Mutations in a minibinder against glutathione transferase

Target, a glutathione transferase from Pseudomonadota: MMIVHDSNRGPYPARVRIALAELDLQDNVRFVEVNLRTGAHKRPEFLEKNYSGTLPVLELADGTFLAECTAITEYLDHLGGQPRLTGISARERGMIHMMNKRAEIEFMDPISVYFHHATPGLGPDVELYQNPEWASGCAIRRCVARAISTRSFRRGLISPARRSRWRT

Starting binder: SLFQDVSEILEERAGEDPEAIAEAALARMLEKARRNPKLARHVFDFLKPFVVDEEALEELRERFEEIEKRA

Folding the sequences together gives this model.
């Protein structure tokens, strides 16, 4: 039985949960909660699993630990021998990995920086230094926070045409 | 995948106003959840740490719960 060490309080753990759902692998793993607010991910016992002190971490049946969402997704996608998410040909794999890296650098990481530096984040016992002026300077991060707050997004209506195409 | 969709938006809309890019990326995430309602809770969990306004967060949760019920 594989074990996912994660928390349901961050976008990086959600990436692996989304991958598991798309691959129909939710029943192949057990989840173990790591309390980010107490700093459990920064303590020696967790650092033995992932020296970077980050979530999520996939524990394989043989006790190997695999960190990083892209690496975990690659592993999960190949368990059945027929990858559905990460590509087959050299071209497909190269393009998909480039696209994932761009989304991580240009979208996810700025949002994470904003969360940790310009909001209470994980609380004062974990957020030991915050620079909100610097973090608020990232335009995409500020725009994501504002867009989520709009009534249009929260009601889930973008346009009738786009809604109709995604219900097949 | 979700991140492939986000990457396509970033490339297609390069040079556009960052607000428009952010809105398009978030709309795509909602669209993906509607196509596959079993993803709805996980997409919500992805977004929720970024919502500061408690009223906005509650409304967002209600929208994703409605989508999830379609699963």
């Amino acid at each position: 039985m594989m074990i996912v060490h994660d928390s349901n309080r961050g976008p990086y753990p959600a990436r692996v949960r989304i991958a598991l759902a798309e691959l129909d692998l939710q029943d192949n793993v057990r989840f173990v909660e790591v309390n980010l607010r107490t700093g459990a991910h920064k303590r020696p016992e967790f650092l033995e699993k992932n020296y970077s002190g980050t979530l999520p971490v996939l524990e394989l049946a043989d006790g190997t630990f695999l960190a990083e969402c892209t690496a975990i997704t690659e592993y999960l996608d190949h368990l059945g021998g027929q990858p559905r998410l990460t590509g087959i040909s050299a071209r497909e794999r190269g393009m998909i990995h480039m696209m994932n890296k761009r989304a991580e650098i240009e979208f996810m990481d700025p949002i994470s920086v904003y969360f940790h530096h310009a909001t209470p984040g994980l609380g004062p016992d974990v957020e030991l230094y915050q620079n909100p002026e610097w973090a608020s300077g990232c335009a995409i991060r500020r725009c994501v926070a504002r867009a989520i707050s709009t009534r249009s997004f929260r009601r889930g209506l973008i346009s009738p045409a786009r809604r109709s195409r995604w219900r097949t | 995948s979700l991140f492939q969709d986000v990457s396509e938006i970033l490339e297609e809309r390069a040079g556009e106003d960052p607000e428009a890019i952010a809105e398009a990326a978030l709309a795509r995430m909602l669209e993906k959840a509607r196509r596959n309602p079993k993803l709805a809770r996980h997409v919500f969990d992805f977004l929720k740490p970024f919502v500061v306004d408690e009223e906005a967060l509650e409304e967002l949760r209600e929208r994703f719960e409605e989508i999830e019920k379609r699963a």

All structures and effects described here came from computational prediction, not measurement, and real binding may differ.

1. The first mutation was Phe3 to Leu, in the binder's first helix, where the aromatic ring lay against target Arg15, Asn100, Ala103, Glu104 and Met108. The modelled interaction got stronger, and this mutant became the baseline. Leucine kept the same neighbours while the binder shifted, bringing its Arg41 and Asp45 against target Arg9 and moving its second helix off Cys143. A smaller hydrophobic side chain may have let the binder settle more comfortably.

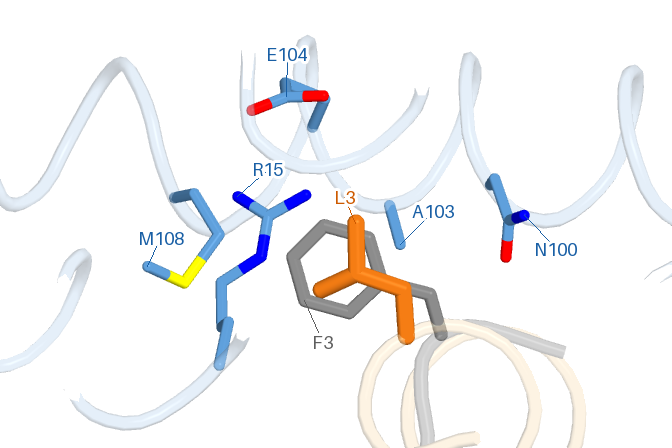
Phe3 to Leu beside target Arg15, Asn100, Ala103, Glu104 and Met108, with the old side chain gray, the new one orange and target residues blue. Dashes in these pictures mark polar contacts in a single prediction; the text follows the consensus of the predictions, so the two can differ.

2. Binder Leu3 to Arg was combined with Lys32 to Leu. Leu3 occupied the site between target Arg15 and Met108, and Lys32, in the second helix, formed a salt bridge with target Glu22. The pair was predicted to impair binding severely. No reliable bound arrangement emerged. Burying a positive charge near target Arg15 and removing a salt bridge were both plausible causes, but their effects could not be separated.

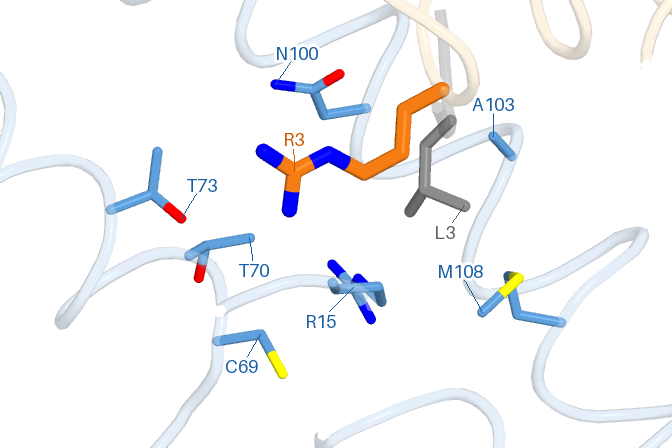
Leu3 to Arg, shown with target Arg15, Asn100, Ala103 and Met108.

3. Lys48 to Arg altered a residue in the binder's third helix that hydrogen-bonded to the backbone of target Arg9, close to that residue's positive charge. Predicted binding was essentially unchanged, so the baseline stayed. Arginine kept the hydrogen bond and also leaned against Arg9, while contacts elsewhere were both gained and lost. The two basic side chains apparently served equally well.

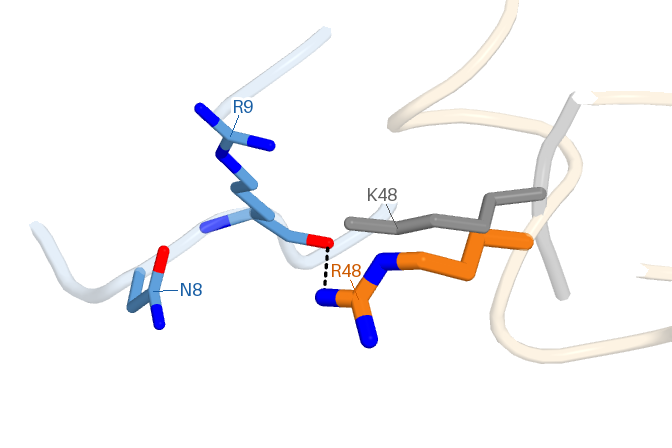
Lys48 to Arg next to target Asn8 and Arg9.

4. This mutant carried Ser7 to Ala, Lys32 to Arg and Val43 to Leu. Binder Ser7 touched target Met99 and hydrogen-bonded to its backbone, Lys32 paired with target Glu22, and Val43, in the third helix, only grazed target Ile18. Together they strengthened the modelled interaction, and all were carried forward. Ala7 stayed against Met99 without the hydrogen bond, Arg32 kept the salt bridge, and the longer Leu43 rested on Ile18. Fuller hydrophobic contact may have helped, although no single mutation could be credited.

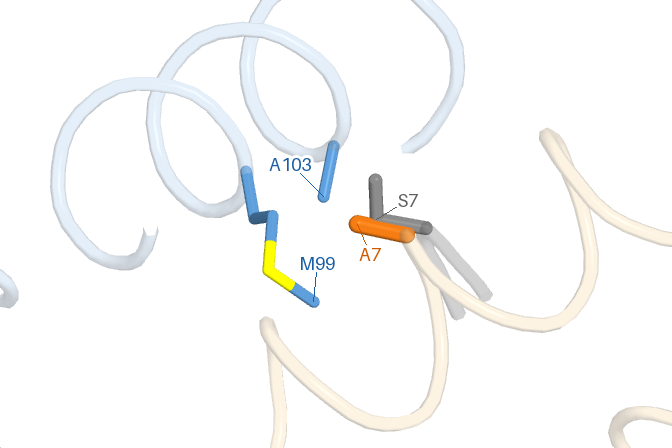
Ser7 to Ala beside target Met99 and Ala103.

5. Arg41 to Ser was paired with Ala56 to Ile. Binder Arg41, in the third helix, lay against target Arg9 despite their like charges, and Ala56, in the fourth, touched target Phe153. The modelled interaction got weaker, and neither was kept. Neither new residue held a steady contact with the target. Serine was probably too short to reach Arg9, and the branched isoleucine may have fitted poorly where alanine had sat.

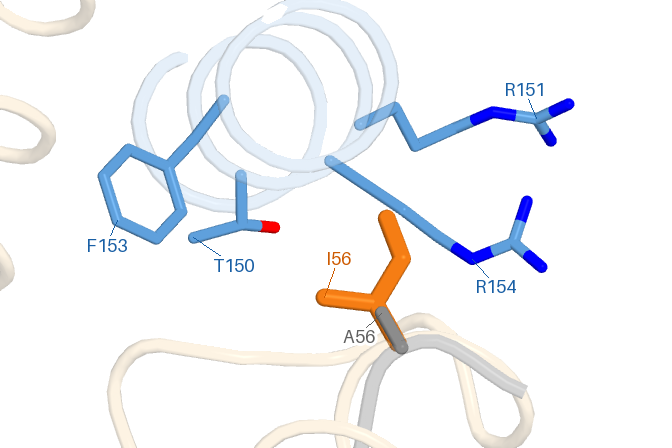
Ala56 to Ile near target Thr150, Arg151, Phe153 and Arg154.

6. Next came Leu3 to Met with Glu16 to Asp. Binder Leu3 was then touching target Arg15, Asn100 and Ala103, while Glu16, in the loop after the first helix, had no lasting target contact. This combination was predicted to improve binding and became the baseline. Met3 lay against Arg15, Ala103 and Met108, and Asp16 stayed clear of the target. A flexible, unbranched side chain may have suited the pocket, though an indirect contribution from the loop remained possible.

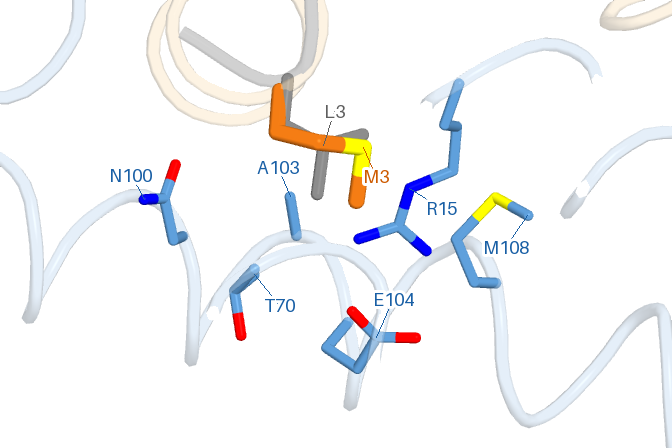
Leu3 to Met among target Arg15, Asn100, Ala103, Glu104 and Met108.

7. Asp17 to Pro changed another binder loop residue, just before the second helix, that had no steady contact with the target. The modelled interaction held level, and the mutation was set aside. Proline made no contact either, and any stiffening of the loop brought no evident benefit.

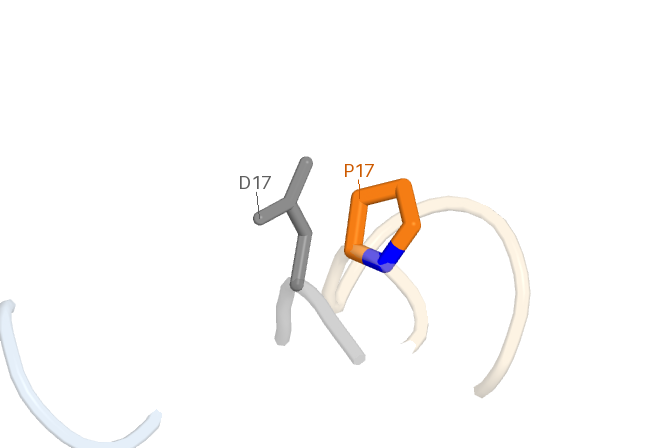
Asp17 to Pro, with no target residue near enough to be drawn.

8. Arg41 to Glu reversed the charge of a binder residue that hydrogen-bonded to target Asn8 and lay against the similarly charged Arg9. Predicted binding hardly moved, and Arg41 was retained. Glutamate stayed against Arg9 and formed a salt bridge with it, but the Asn8 bond disappeared and the binder shifted. The better charge match may have been offset by those changes.

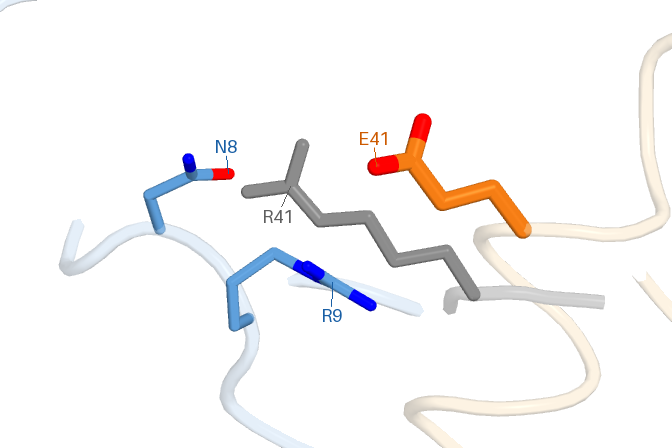
Arg41 to Glu beside target Asn8 and Arg9.

9. Glu23 to Asp and Glu59 to Ala were made together. Binder Glu23, in the second helix, brushed target Ala147, and Glu59, in the fourth, lay against target Arg154 in a salt bridge. The modelled interaction was about as strong as before, leaving the baseline in place. Asp23 skimmed target Ser152, Ala59 touched Phe153, and binder Asp45 lost its contact with Arg9. The Arg154 bridge seemed dispensable, or else the new nonpolar contact compensated for it.

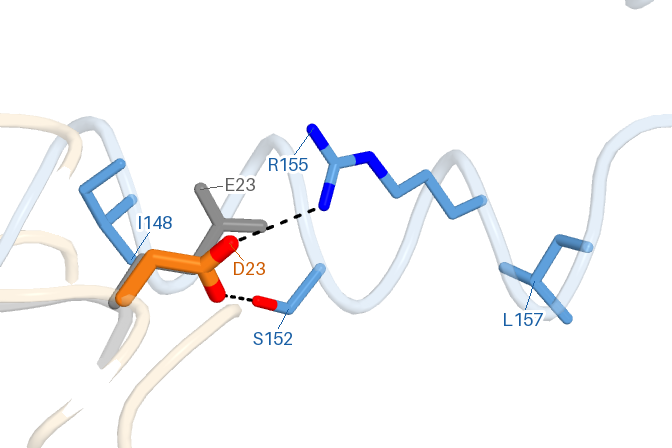
Glu23 to Asp near target Ile148, Ser152, Arg155 and Leu157.

10. Arg35 to Ala shortened a side chain in the binder's second helix that did not consistently touch the target. No appreciable effect on binding was predicted, and it was not adopted. Alanine also made no steady contact, suggesting that this position contributed little to the interface.

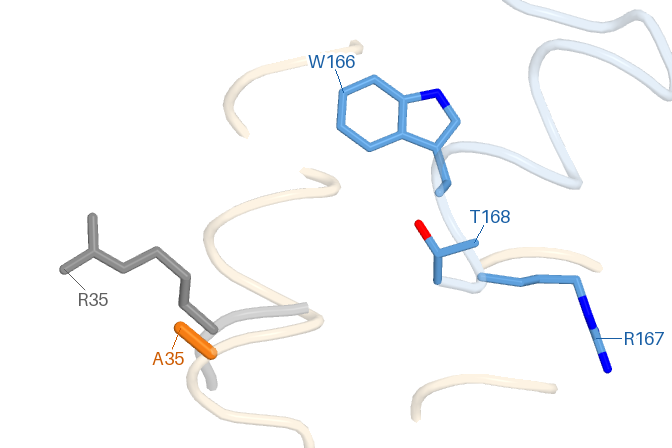
Arg35 to Ala, shown with target Trp166, Arg167 and Thr168.

11. This mutant combined Ser1 to Ile, Glu23 to His and Arg35 to Asn. Ser1, at the binder's tip, lightly touched target Leu85 and Asn100, Glu23 grazed target Ala147, and Arg35 had no steady partner. The set was predicted to impair binding and was dropped. Ile1 rested on Leu85, His23 reached target Ser152 and Trp166, and Asn35 remained free. Binder Arg32, however, lost its salt bridge with target Glu22, which may have outweighed the added contacts.

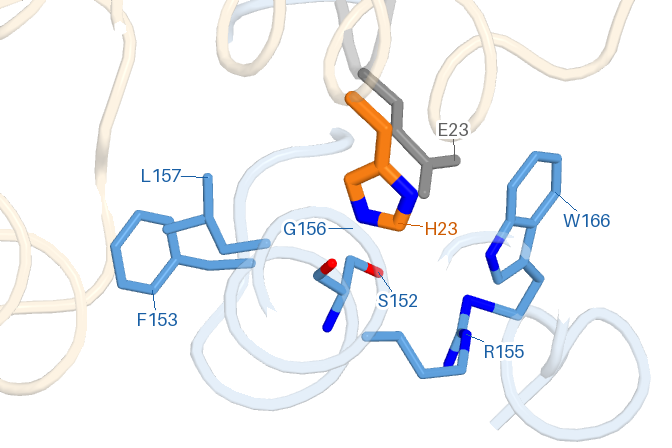
Glu23 to His near target Ser152, Phe153, Leu157 and Trp166.

12. Asp17 to Pro was tried again, now with Ala22 to Met. Binder Asp17 had no steady contact, while Ala22, in the second helix, sat against target Cys143 and Ile148. The modelled interaction grew stronger, and both entered the baseline. Pro17 stayed off the target, whereas Met22 traded the alanine's contacts for the ring of target Phe107. Since proline alone had made no difference on the same baseline, the gain probably came from methionine reaching this hydrophobic surface.

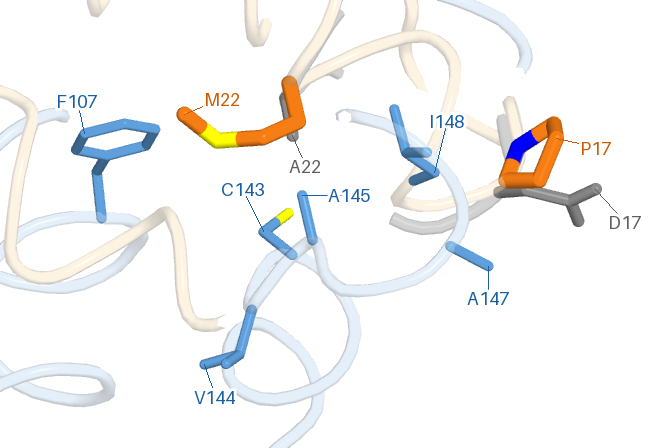
Ala22 to Met and Asp17 to Pro, with target Phe107, Cys143, Val144 and Ile148.

13. Glu11 to Gln removed a charge from the binder's first helix, at a position with no lasting target contact. Binding was predicted to stay much the same, so glutamate remained. Glutamine only brushed target Arg102, probably too marginal a contact to matter.

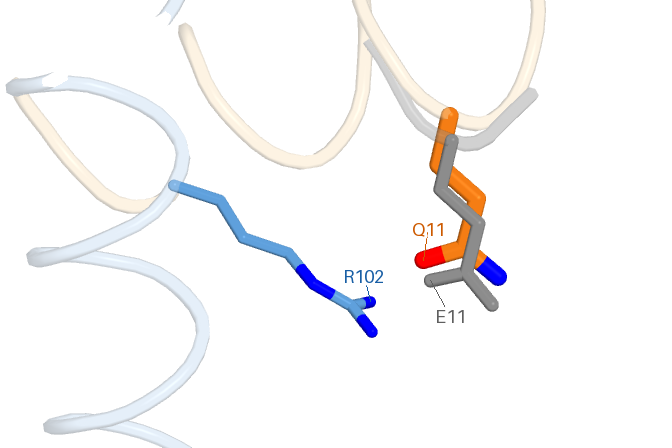
Glu11 to Gln beside target Arg102.

14. Leu39 to Ala, His42 to Pro and Lys48 to Gln all fell in the binder's third helix. Leu39 touched target Ile18 and Glu22, His42 touched Arg17 and Ile18, and Lys48 hydrogen-bonded to the Arg9 backbone. The modelled interaction showed no clear change, and none was kept. Ala39 barely reached target Ala21 and Glu22, Pro42 retained the histidine's partners, and Gln48 let go of the target. Binder Asp45 gained a salt bridge with Arg17, and Phe46 met target Pro11 and Ile18, possibly balancing the losses.

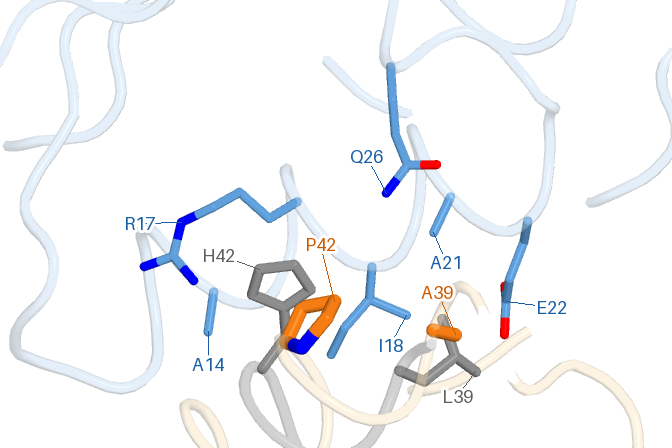
His42 to Pro and Leu39 to Ala, with target Arg17, Ile18, Ala21 and Glu22.

15. Glu11 to Gln and His42 to Pro were joined by Ala25 to Ile. Binder Glu11 had no steady partner, His42 lay on target Arg17 and Ile18, and Ala25, in the second helix, grazed target Phe107. Predicted binding was comparable to that of the baseline, which stood. Gln11 skimmed target Met99, Pro42 kept both neighbours, and Ile25 pressed against Phe107. Binder Gln4 lost its hold on target Leu85 and Met99, and Leu39 left Ile18, so gains and losses may have cancelled.

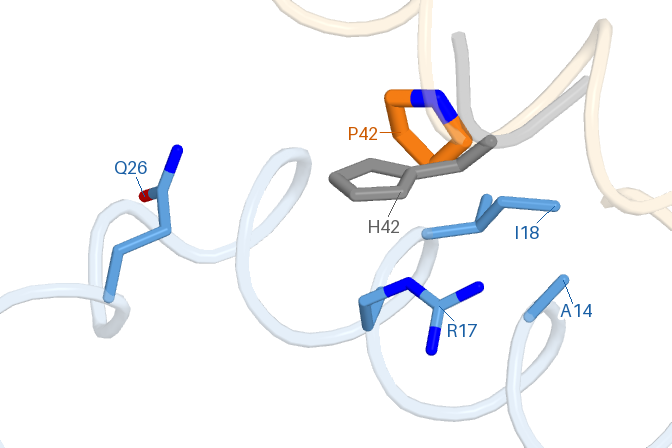
His42 to Pro near target Ala14, Arg17, Ile18 and Gln26.

16. Met3 to Phe was paired with Leu10 to Met, both in the binder's first helix. Met3 contacted target Arg15, Asn100, Ala103 and Met108, and Leu10 lay on target Phe107. The modelled interaction became much weaker, and the mutant was discarded. Phe3 added target Glu104 and Met10 added Glu106, but the binder shifted, its Leu2 left Arg15, and its Gln4 lost the hydrogen bond to the Leu85 backbone. As in the first mutant's comparison, the rigid ring seemed a poorer fit, although Met10 may have shared the blame.

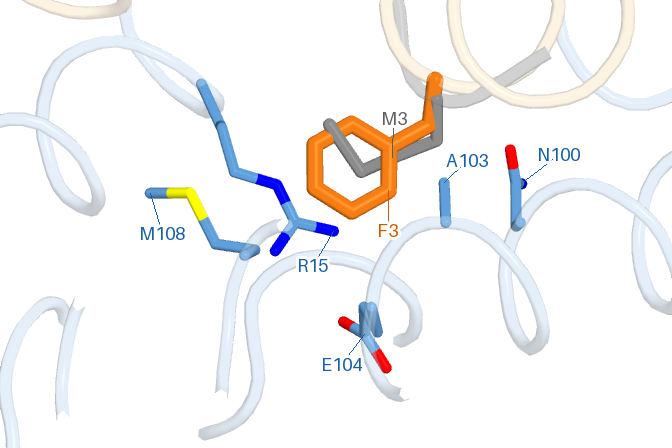
Met3 to Phe among target Arg15, Asn100, Ala103, Glu104 and Met108.

17. Leu2 to His replaced a residue at the start of the binder's first helix that rested on target Arg15. This left predicted binding roughly where it was, and leucine stayed. Histidine touched both Arg15 and Ile18, but binder Gln4 lost its hydrogen bond to Leu85 and Leu39 came off Ile18. The contacts appeared to be redistributed without a net gain.

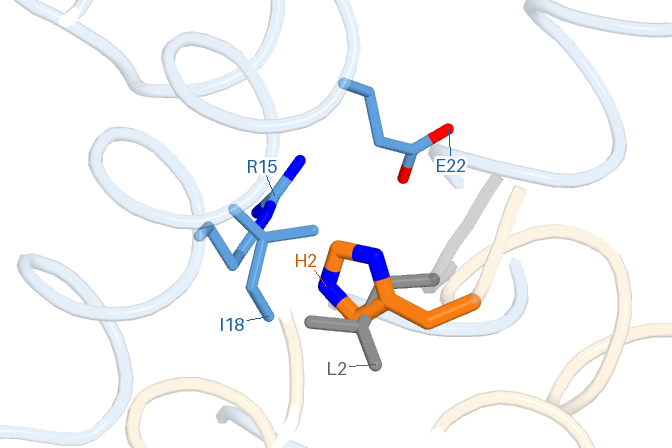
Leu2 to His beside target Arg15, Ile18 and Glu22.

18. Val6 to Leu and Leu39 to Phe enlarged two hydrophobic residues of the binder. Val6, in the first helix, touched target Ala103 and Phe107, and Leu39 touched target Ile18 and Glu22. A large impairment of binding was predicted, and both were rejected. Leu6 kept only Phe107, and Phe39 exchanged Ile18 for Ala21. Neighbouring binder Lys38 lost its contact and backbone hydrogen bond with target Ala21, along with its salt bridge to Asp24. Extra bulk at either position may have pushed the helices out of their close fit.

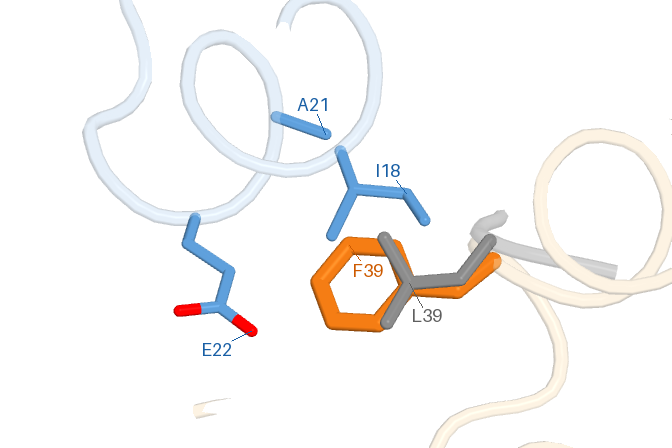
Leu39 to Phe next to target Ile18, Ala21 and Glu22.

The best design overall was mutant 12, whose modelled interaction was much stronger than that of the starting binder and whose interface was confidently predicted. It differed from the start by Phe3 to Met, Ser7 to Ala, Glu16 to Asp, Asp17 to Pro, Ala22 to Met, Lys32 to Arg and Val43 to Leu.

Final binder: SLMQDVAEILEERAGDPPEAIMEAALARMLERARRNPKLARHLFDFLKPFVVDEEALEELRERFEEIEKRA

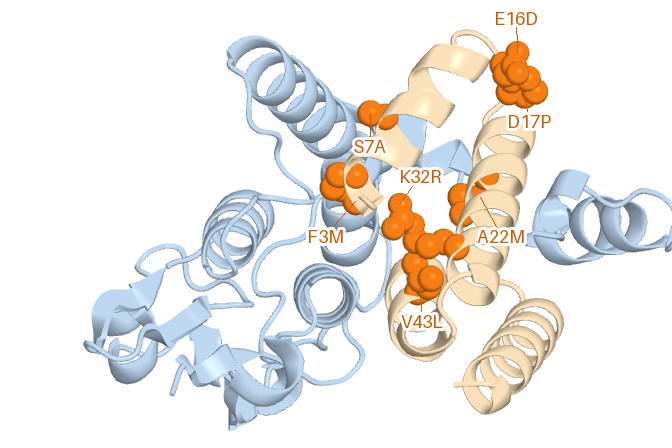
The final complex, with the target pale blue, the binder pale orange and the side chains that differ from the start as orange spheres.

For this target, the predictions favored well-fitted hydrophobic side chains. Binder position 3, between target Arg15, Ala103 and Met108, did best with methionine or leucine. Target Phe107 was covered by binder Val6, Leu10, Met22, Phe46 and Phe50, with the long methionine preferred to alanine at 22. Binder Leu39, His42 and Leu43 covered target Ile18, a small Ala7 sat against Met99, and Leu30 and Leu60 met Phe153.

Around these patches, the favored designs had a basic residue at binder position 32 for target Glu22, Lys38 for target Ala21 and Asp24, and Gln4 near the Leu85 backbone. Binder positions 11, 17 and 35 tolerated substitution, and pairing charges with target Arg9 brought no clear predicted gain. The predictions argued against an aromatic ring at position 3. With less certainty, because the mutations came in pairs, they also argued against arginine at 3, leucine at 32, serine at 41 and added bulk at 6, 39 or 56. Extra contacts were not enough when the binder lost its existing fit elsewhere.